Fitting a nanobody to a helical face of a Sinomonas atrocyanea protein

A helical surface that mixes small alanines with long polar and charged side chains poses a chemical problem: a binder must cover the nonpolar patches while giving partners to the polar groups it takes out of water. The surface here belongs to a helicase-associated domain-containing protein from Sinomonas atrocyanea, and the binder is a nanobody. Nothing is tested at the bench; all structures and effects on binding are predictions.

The target sequence: MNRDLHTRFGRDITGLPALRQQGEQEFAARANELSAFMRERDRAPEAAAAHDAAEARLGSWLDGQRAADRRGRLSPHRADALQGVLGRGWSSAR

The starting nanobody: DVQLVESGGGLVQPGGSLRLSCAASESIRRFLALAWYRQGPGEQRELVAVIYRNGGTNYADSVKGRFTISRDNAKNMVYLLMSNLRPEDTAVYYCNRNPDAPWGQGTQVTVSS

A model of the two together, with the target as the first chain:
Amino acid sequence: MNRDLHTRFGRDITGLPALRQQGEQEFAARANELSAFMRERDRAPEAAAAHDAAEARLGSWLDGQRAADRRGRLSPHRADALQGVLGRGWSSAR
Amino acid sequence: DVQLVESGGGLVQPGGSLRLSCAASESIRRFLALAWYRQGPGEQRELVAVIYRNGGTNYADSVKGRFTISRDNAKNMVYLLMSNLRPEDTAVYYCNRNPDAPWGQGTQVTVSS
């Protein structure tokens, strides 16, 4: 069941169906948080938000999605969903 | 908060079809993701299908190819079309935007010969 991880980027390491379901559930939940943040604040959340731990956590999550997309590790449906909220170039560093 | 009400469940024979409906009290356009979940007897609630605002979808492996999620933003509806139903699809089905939001009563689907 534990698969060889010599190329993490060539395969999703979540391997098990139950872990993959949990991963999609988590993505959907964070995506909805992001959409709400963007609607309320008209900007992306920032990981460096010193006085808003919820914003900082959401920003850190988003930075993780950006990095995954730049490395070609983000599934097309997730990338398309985030582009729909954030616009083109959403995954550019900075 | 937005209320989501499930309907369309029932008793169906193996191989049959059902369409579940989820009616929202406000515009579902505000949600990037909407999903169907299910909980079988003695089981934990599991994600079945998710649909994103731009039409992207994802399905649990156990239902892929048999179930279709859709959303109608104009009617504030989310649907789950279930085909080729099996006994293991027996569950209470729920619609929600995320697991931390309040759950509705769900709609029972029973697949039995």

Numbering runs sequentially along each chain and follows no antibody scheme. Every mutation is in the nanobody, and each trial is made on, and compared with, the best design so far, called the template.

Trial 1. Could you say whether V50W with P99Q is favourable for binding?

Result: No, the pair is predicted to be very unfavourable. In the template, V50 in CDR2 rests against target E24, and P99 in CDR3 against target Q25. The variant yields no reliable pose. Tryptophan may be too bulky for the valine's space, but the two mutations cannot be separated.

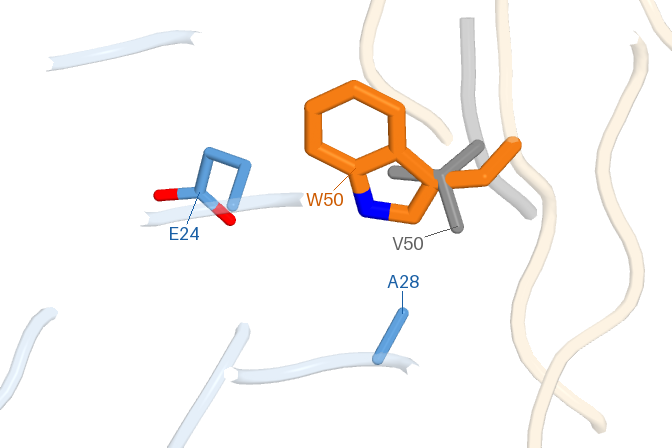
V50W is shown beside target E24 and A28, with the old side chain gray, the new one orange and target residues blue. The close-ups each come from a single predicted structure, whose polar contacts are dashed; a bond that most other predictions lack is treated as absent in the text.

Trial 2. Which binds more strongly, the template or a variant with A33V and R53P?

Result: The template, by a wide predicted margin. In CDR1, V33 keeps the alanine's contacts with target A28 and N32 and adds F27. In CDR2, proline gives up the arginine's hydrogen bond to target S35 and lies against A81. Nearby, binder Y52, N54 and N58 each lose a contact. Although CDR1 gains a few, proline's rigidity or valine's extra bulk may displace CDR2.

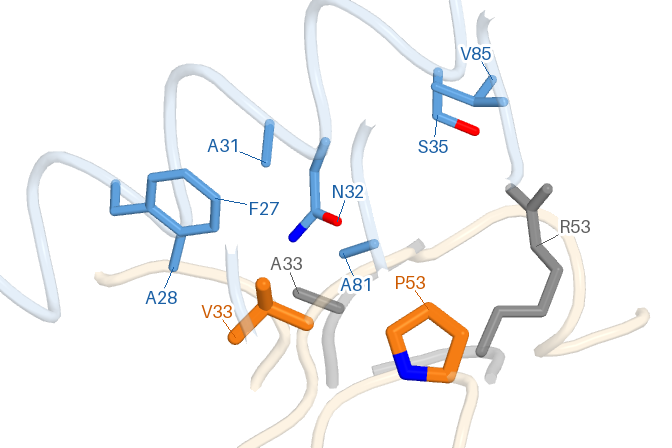
A33V and R53P are shown with target F27, A28, N32, S35 and A81.

Trial 3. Does Y52I make a better, worse or equivalent binder?

Result: A much worse one, as modelled. Y52 in CDR2 hydrogen-bonds to target E24 and packs against F27, A28, H77 and A81, bridging two helical stretches. With isoleucine, no convincing complex forms. A short, branched side chain probably cannot replace the ring's broad surface, and it has no hydroxyl.

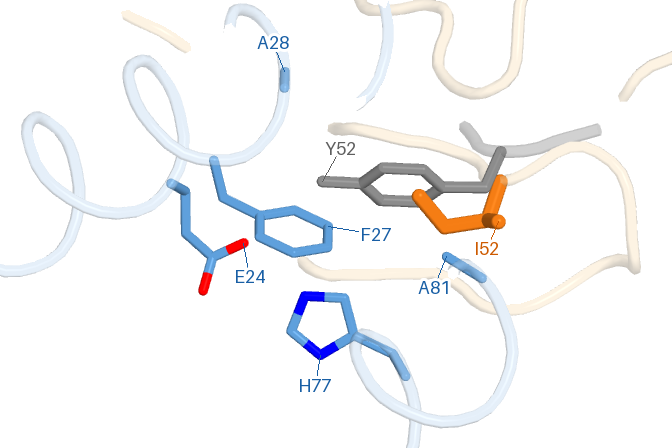
Y52I is shown with target E24, F27, A28, H77 and A81.

Trial 4. Is the L32I variant worse at binding than the template?

Result: No, they are predicted to be comparable. Like leucine, isoleucine at this CDR1 position touches target A31 and V85 and bonds to target N32 through its backbone. It also reaches target S35, while binder R53 loses its hydrogen bond to that serine. The similar size and hydrophobicity plausibly explain the tie, and the template keeps leucine.

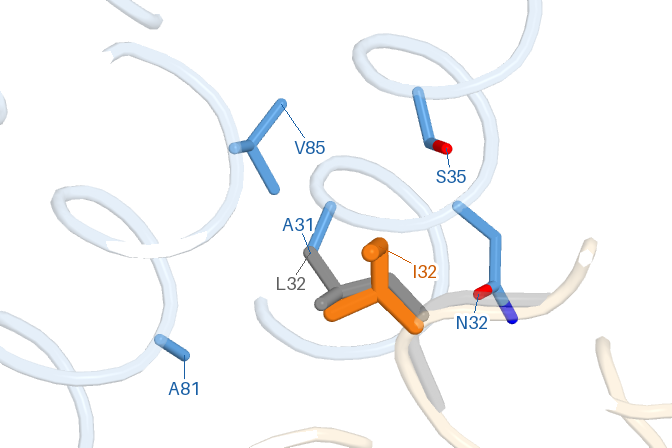
L32I is shown with target A31, N32, S35 and V85.

Trial 5. Would P99Y be a favourable change for binding?

Result: Yes, it is predicted to be favourable. Proline touches only target Q25, whereas tyrosine lies across Q25, E26 and A29. Framework L47 also gains contact with target Q21. The wider coverage may help, or removing proline may let CDR3 settle more comfortably. Y99 joins the template.

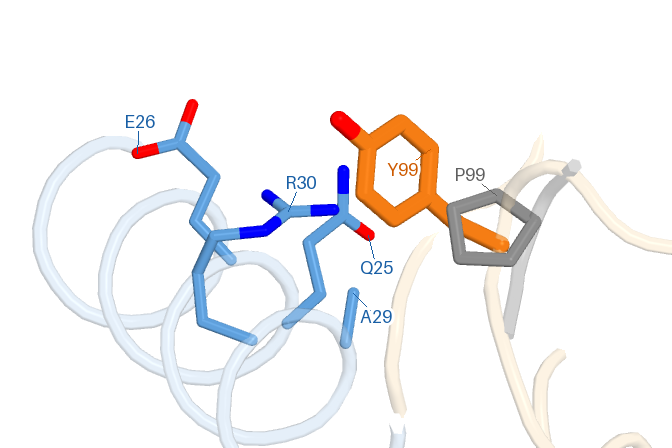
P99Y is shown with target Q25, E26, A29 and R30.

Trial 6. Rank V50L with N54K against the template: which binds more strongly?

Result: The template is predicted to bind far more strongly. L50 touches target A28 in place of E24. In CDR2, N54 donates a hydrogen bond to the backbone of target D80, but lysine only grazes G84. Binder L47 loses its packing against target E24 and Q25, and binder Y52 its bond to E24. The longer leucine may disturb this cluster, though lysine could share the blame.

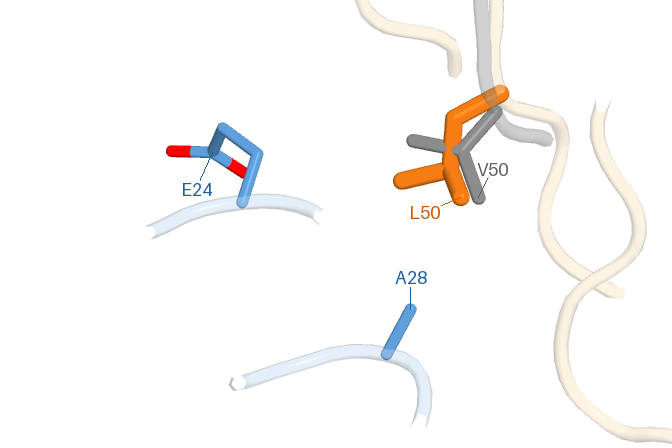
V50L is shown with target E24 and A28.

Trial 7. Is V50N a better, worse or equivalent binder?

Result: A worse binder, by prediction. Asparagine merely brushes target E24 and A28, and binder L47 and Y52 again lose their contacts with E24. With only one mutation present, this suggests that a compact, nonpolar valine helps its neighbours sit properly around the glutamate.

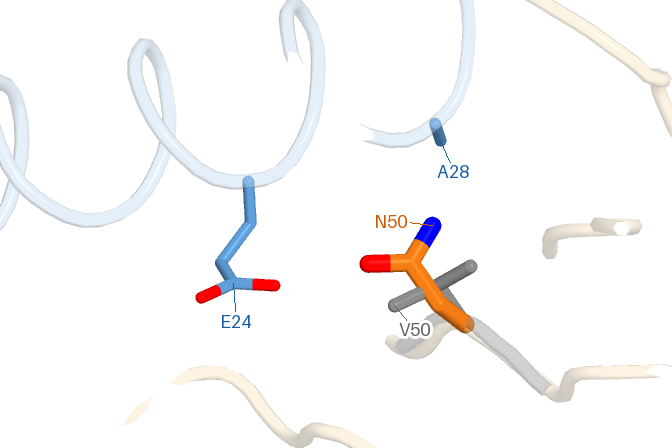
V50N is shown with target E24 and A28.

Trial 8. Does L32F bind worse than the template?

Result: Yes, much worse in the prediction. Leucine fits against target A31 and V85, but the phenylalanine variant finds no dependable pose. The rigid ring may be awkward in a space that accepts leucine or isoleucine.

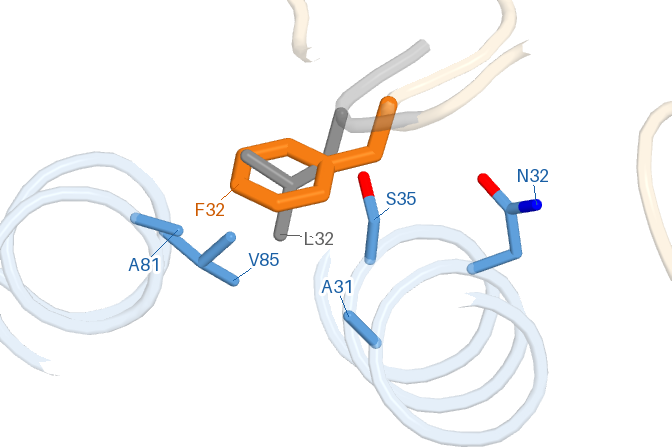
L32F is shown with target A31, N32, S35, A81 and V85.

Trial 9. Could you say whether L32S with A33Q favours binding?

Result: No, the pair is predicted to be strongly unfavourable. Both original residues bond to target N32 through their backbones, with leucine against target A31 and V85 and alanine against A28. The variant cannot be placed with confidence. Glutamine may crowd the alanine's close fit, but this trial cannot separate that from the loss of leucine.

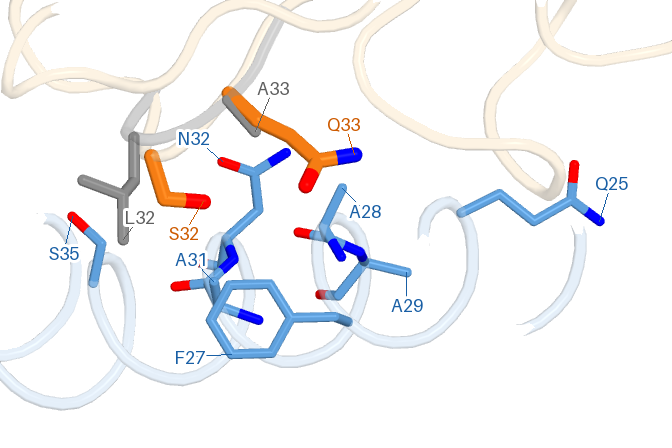
L32S and A33Q, laid onto the earlier design's pose, are shown with target F27, A28, A31 and N32.

Trial 10. Which binds more strongly, the template that now carries Y99 or its Y52I variant?

Result: The template, by a large computed margin. Isoleucine again leaves no trustworthy pose. The gain in CDR3 apparently cannot make up for losing the tyrosine's bond to target E24 and its packing between the helices.

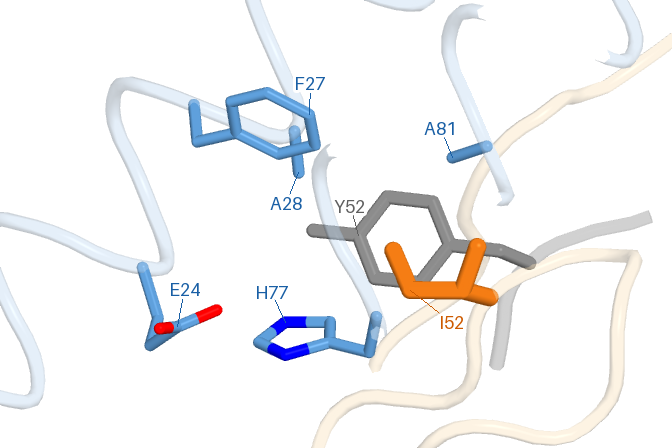
Y52I is shown with target E24, F27, A28, H77 and A81.

Trial 11. Evaluate N54R with N58F: better, worse or equivalent?

Result: A better binder, as predicted. R54 replaces the bond to target D80's backbone with a salt bridge to its side chain, and packs against G84. Also in CDR2, N58 touches target E24 and H77, while F58 covers R20, Q21 and E24, whose long side chains offer carbon surfaces for a ring. Binder V50, N98 and Y99 each lose a contact. The charge pair, the ring or both may outweigh those losses, and both mutations enter the template.

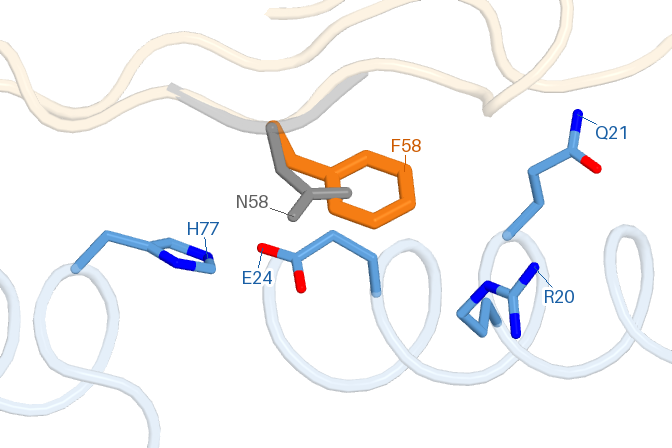
N58F is shown with target R20, Q21, E24 and H77.

Trial 12. Is the variant with Y52L and R97L worse at binding than the template?

Result: Yes, it is predicted to be far worse, and it has no reliable pose. R97 in CDR3 bonds to target N32 through its backbone, which leucine could in principle also do. Losing the ring and hydroxyl of Y52 is the likelier cause, though the pair does not prove it.

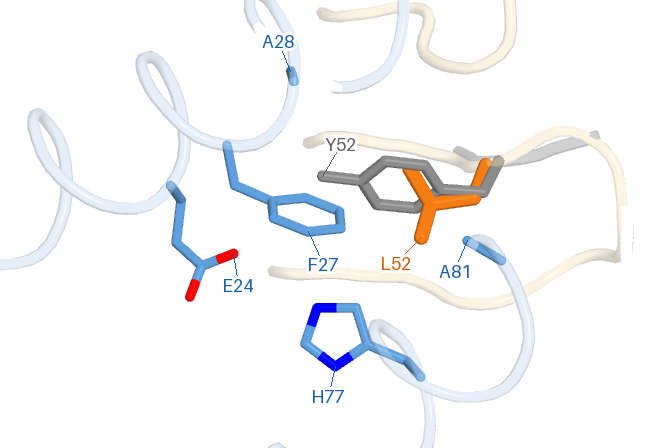
Y52L is shown with target E24, F27, A28, H77 and A81.

Trial 13. Would you call Y99V a favourable change?

Result: It is predicted to be neutral. In this template tyrosine packs only against target Q25, and valine does the same. A ring therefore seems unnecessary here, and the earlier gain may owe something to removing proline. Y99 stays.

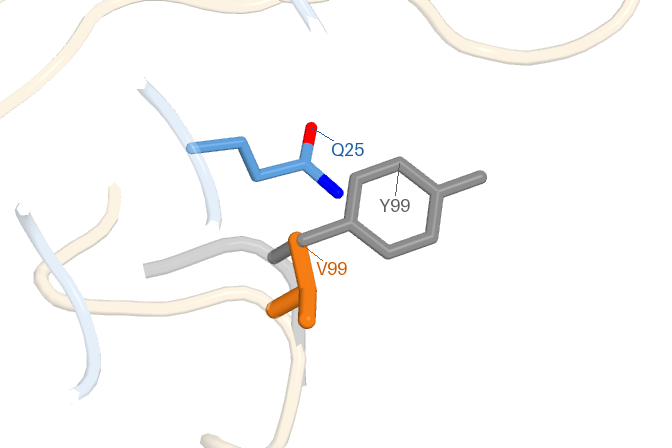
Y99V is shown with target Q25.

Trial 14. Rank Y52L alone against the template: which binds more strongly?

Result: The template is modelled as far stronger. Leucine retains target H77 and A81 but loses F27, A28 and the hydrogen bond to E24. New contacts, including a salt bridge from binder D100 to target R30, do not compensate. Leucine seems to hold only one side of the site that tyrosine spans.

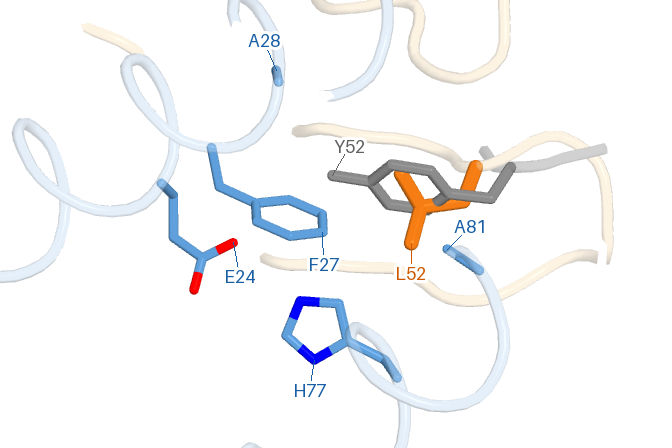
Y52L is shown with target E24, F27, A28, H77 and A81.

Trial 15. Do Y52F and R54V together make a better, worse or equivalent binder?

Result: A worse one, by prediction. F52 keeps target F27, H77 and A81 but loses A28 and, lacking a hydroxyl, the bond to E24. V54 cannot form the salt bridge and only skims target D80, A81 and G84. Binder R53 also releases target S35. Either mutation could account for the decline, but it is milder than with leucine alone at 52, suggesting that the ring itself has value.

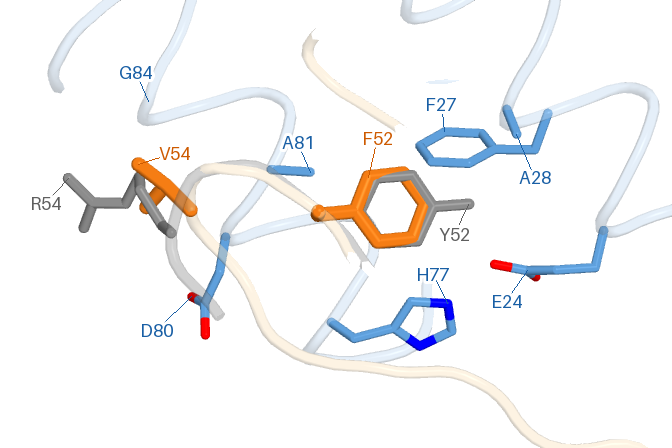
Y52F and R54V are shown with target E24, F27, H77, D80, A81 and G84.

Trial 16. With R54 and F58 now present, is L32F worse at binding than the template?

Result: Yes, it is predicted to be worse, though by less than before. Phenylalanine keeps all of leucine's contacts and adds target S35 and A81, while binder R54 gains a bond to the backbone of target D80. These contacts do not explain the decline; crowding is one possibility.

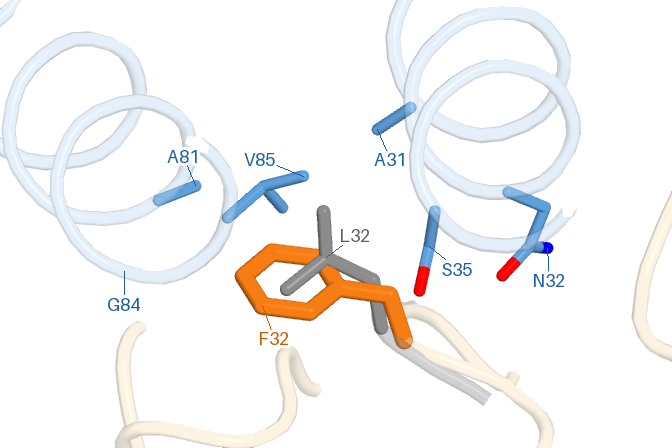
L32F is shown with target A31, N32, S35, A81 and V85.

Trial 17. Could you say whether R30Y with F58R is favourable?

Result: No, it is predicted to be markedly unfavourable. In CDR1, binder R30 bonds to target R39 through its backbone but brings two positive charges close together. Tyrosine removes that repulsion, packs against R39 and hydrogen-bonds to it. R58, however, touches target E24 and H77 and gives up R20 and Q21. Binder Y52 also loses target A28, and binder A60 loses Q21. The contacts point toward position 58, although neither mutation is tested alone.

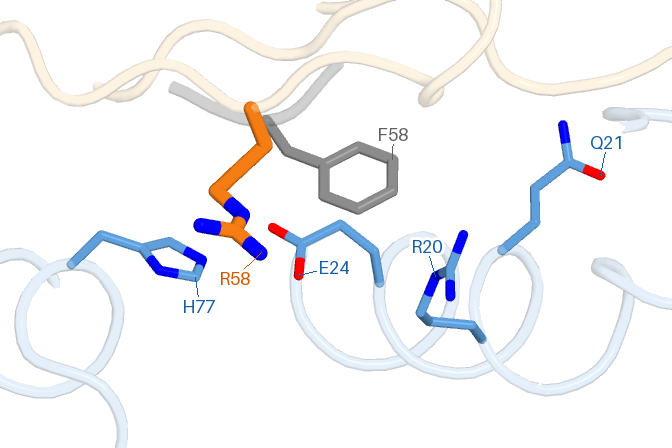
F58R is shown with target R20, Q21, E24 and H77.

Trial 18. Which binds more strongly, Y52M or the template?

Result: The template is expected to be much stronger. Methionine reaches target F27, H77 and A81 but misses A28 and makes no bond to E24. It touches the same residues as phenylalanine yet fares worse, so a flexible chain seems a poor substitute for a flat ring.

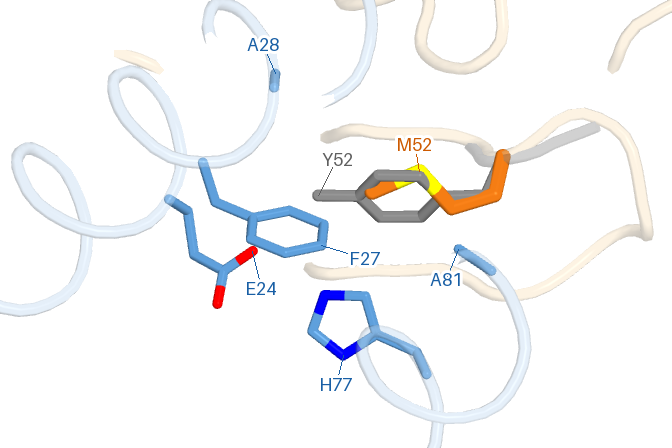
Y52M is shown with target E24, F27, A28, H77 and A81.

Trial 19. Evaluate R30L with L32S: better, worse or equivalent?

Result: Equivalent, as modelled. L30 removes the like-charge pairing, packs against target R39 and adds a backbone bond to S35. S32 keeps target A31 and the backbone bond to N32 but loses V85. A gain may offset a loss, or both may matter little. Serine's acceptance here casts more suspicion on A33Q in trial 9, although the templates differ. Neither mutation is kept.

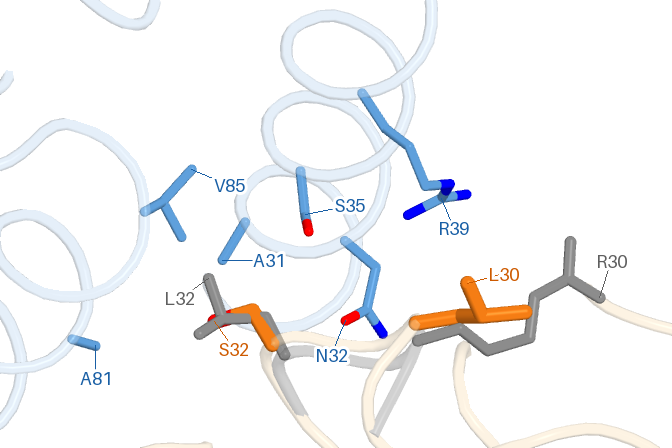
L32S and R30L are shown with target A31, N32, S35, R39 and V85.

The best design is the template from trial 11, which carries N54R, N58F and P99Y. It is predicted to bind far better than the starting nanobody, with a confidently modelled interface.

Its sequence: DVQLVESGGGLVQPGGSLRLSCAASESIRRFLALAWYRQGPGEQRELVAVIYRRGGTFYADSVKGRFTISRDNAKNMVYLLMSNLRPEDTAVYYCNRNYDAPWGQGTQVTVSS

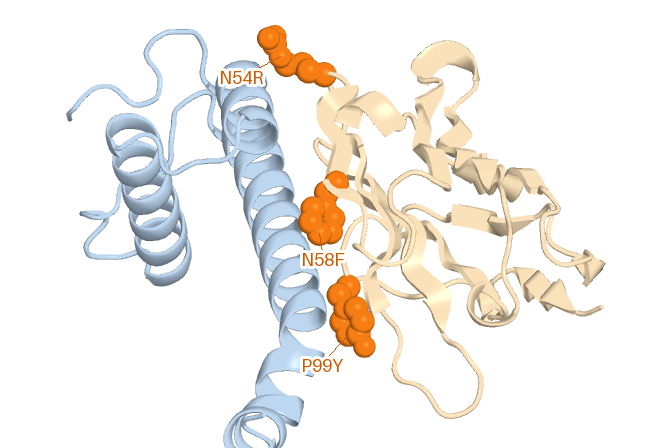
The final complex is shown with the target pale blue, the binder pale orange and the side chains that differ from the start as orange spheres.

The predictions favour, above all, tyrosine at binder position 52, with its ring between the target's helices and its hydroxyl on target E24. They also favour a compact valine at 50. Arginine at 54, pairing with target D80, and phenylalanine at 58, covering target R20, Q21 and E24, are supported as a pair. At 99, tyrosine outperforms proline against target Q25, and valine does about as well as tyrosine.

Backbone bonds from binder 32, 33 and 97 hold target N32, while framework L47 packs against target Q21, E24 and Q25, and D61 pairs with target R20. Position 32 accepts leucine or isoleucine, and serine when accompanied by R30L. The clearest things to avoid are nonaromatic side chains at 52, asparagine at 50 and phenylalanine at 32. Larger residues at 33 or 50, proline at 53 and arginine at 58 are also suspect, though each appears only alongside another mutation.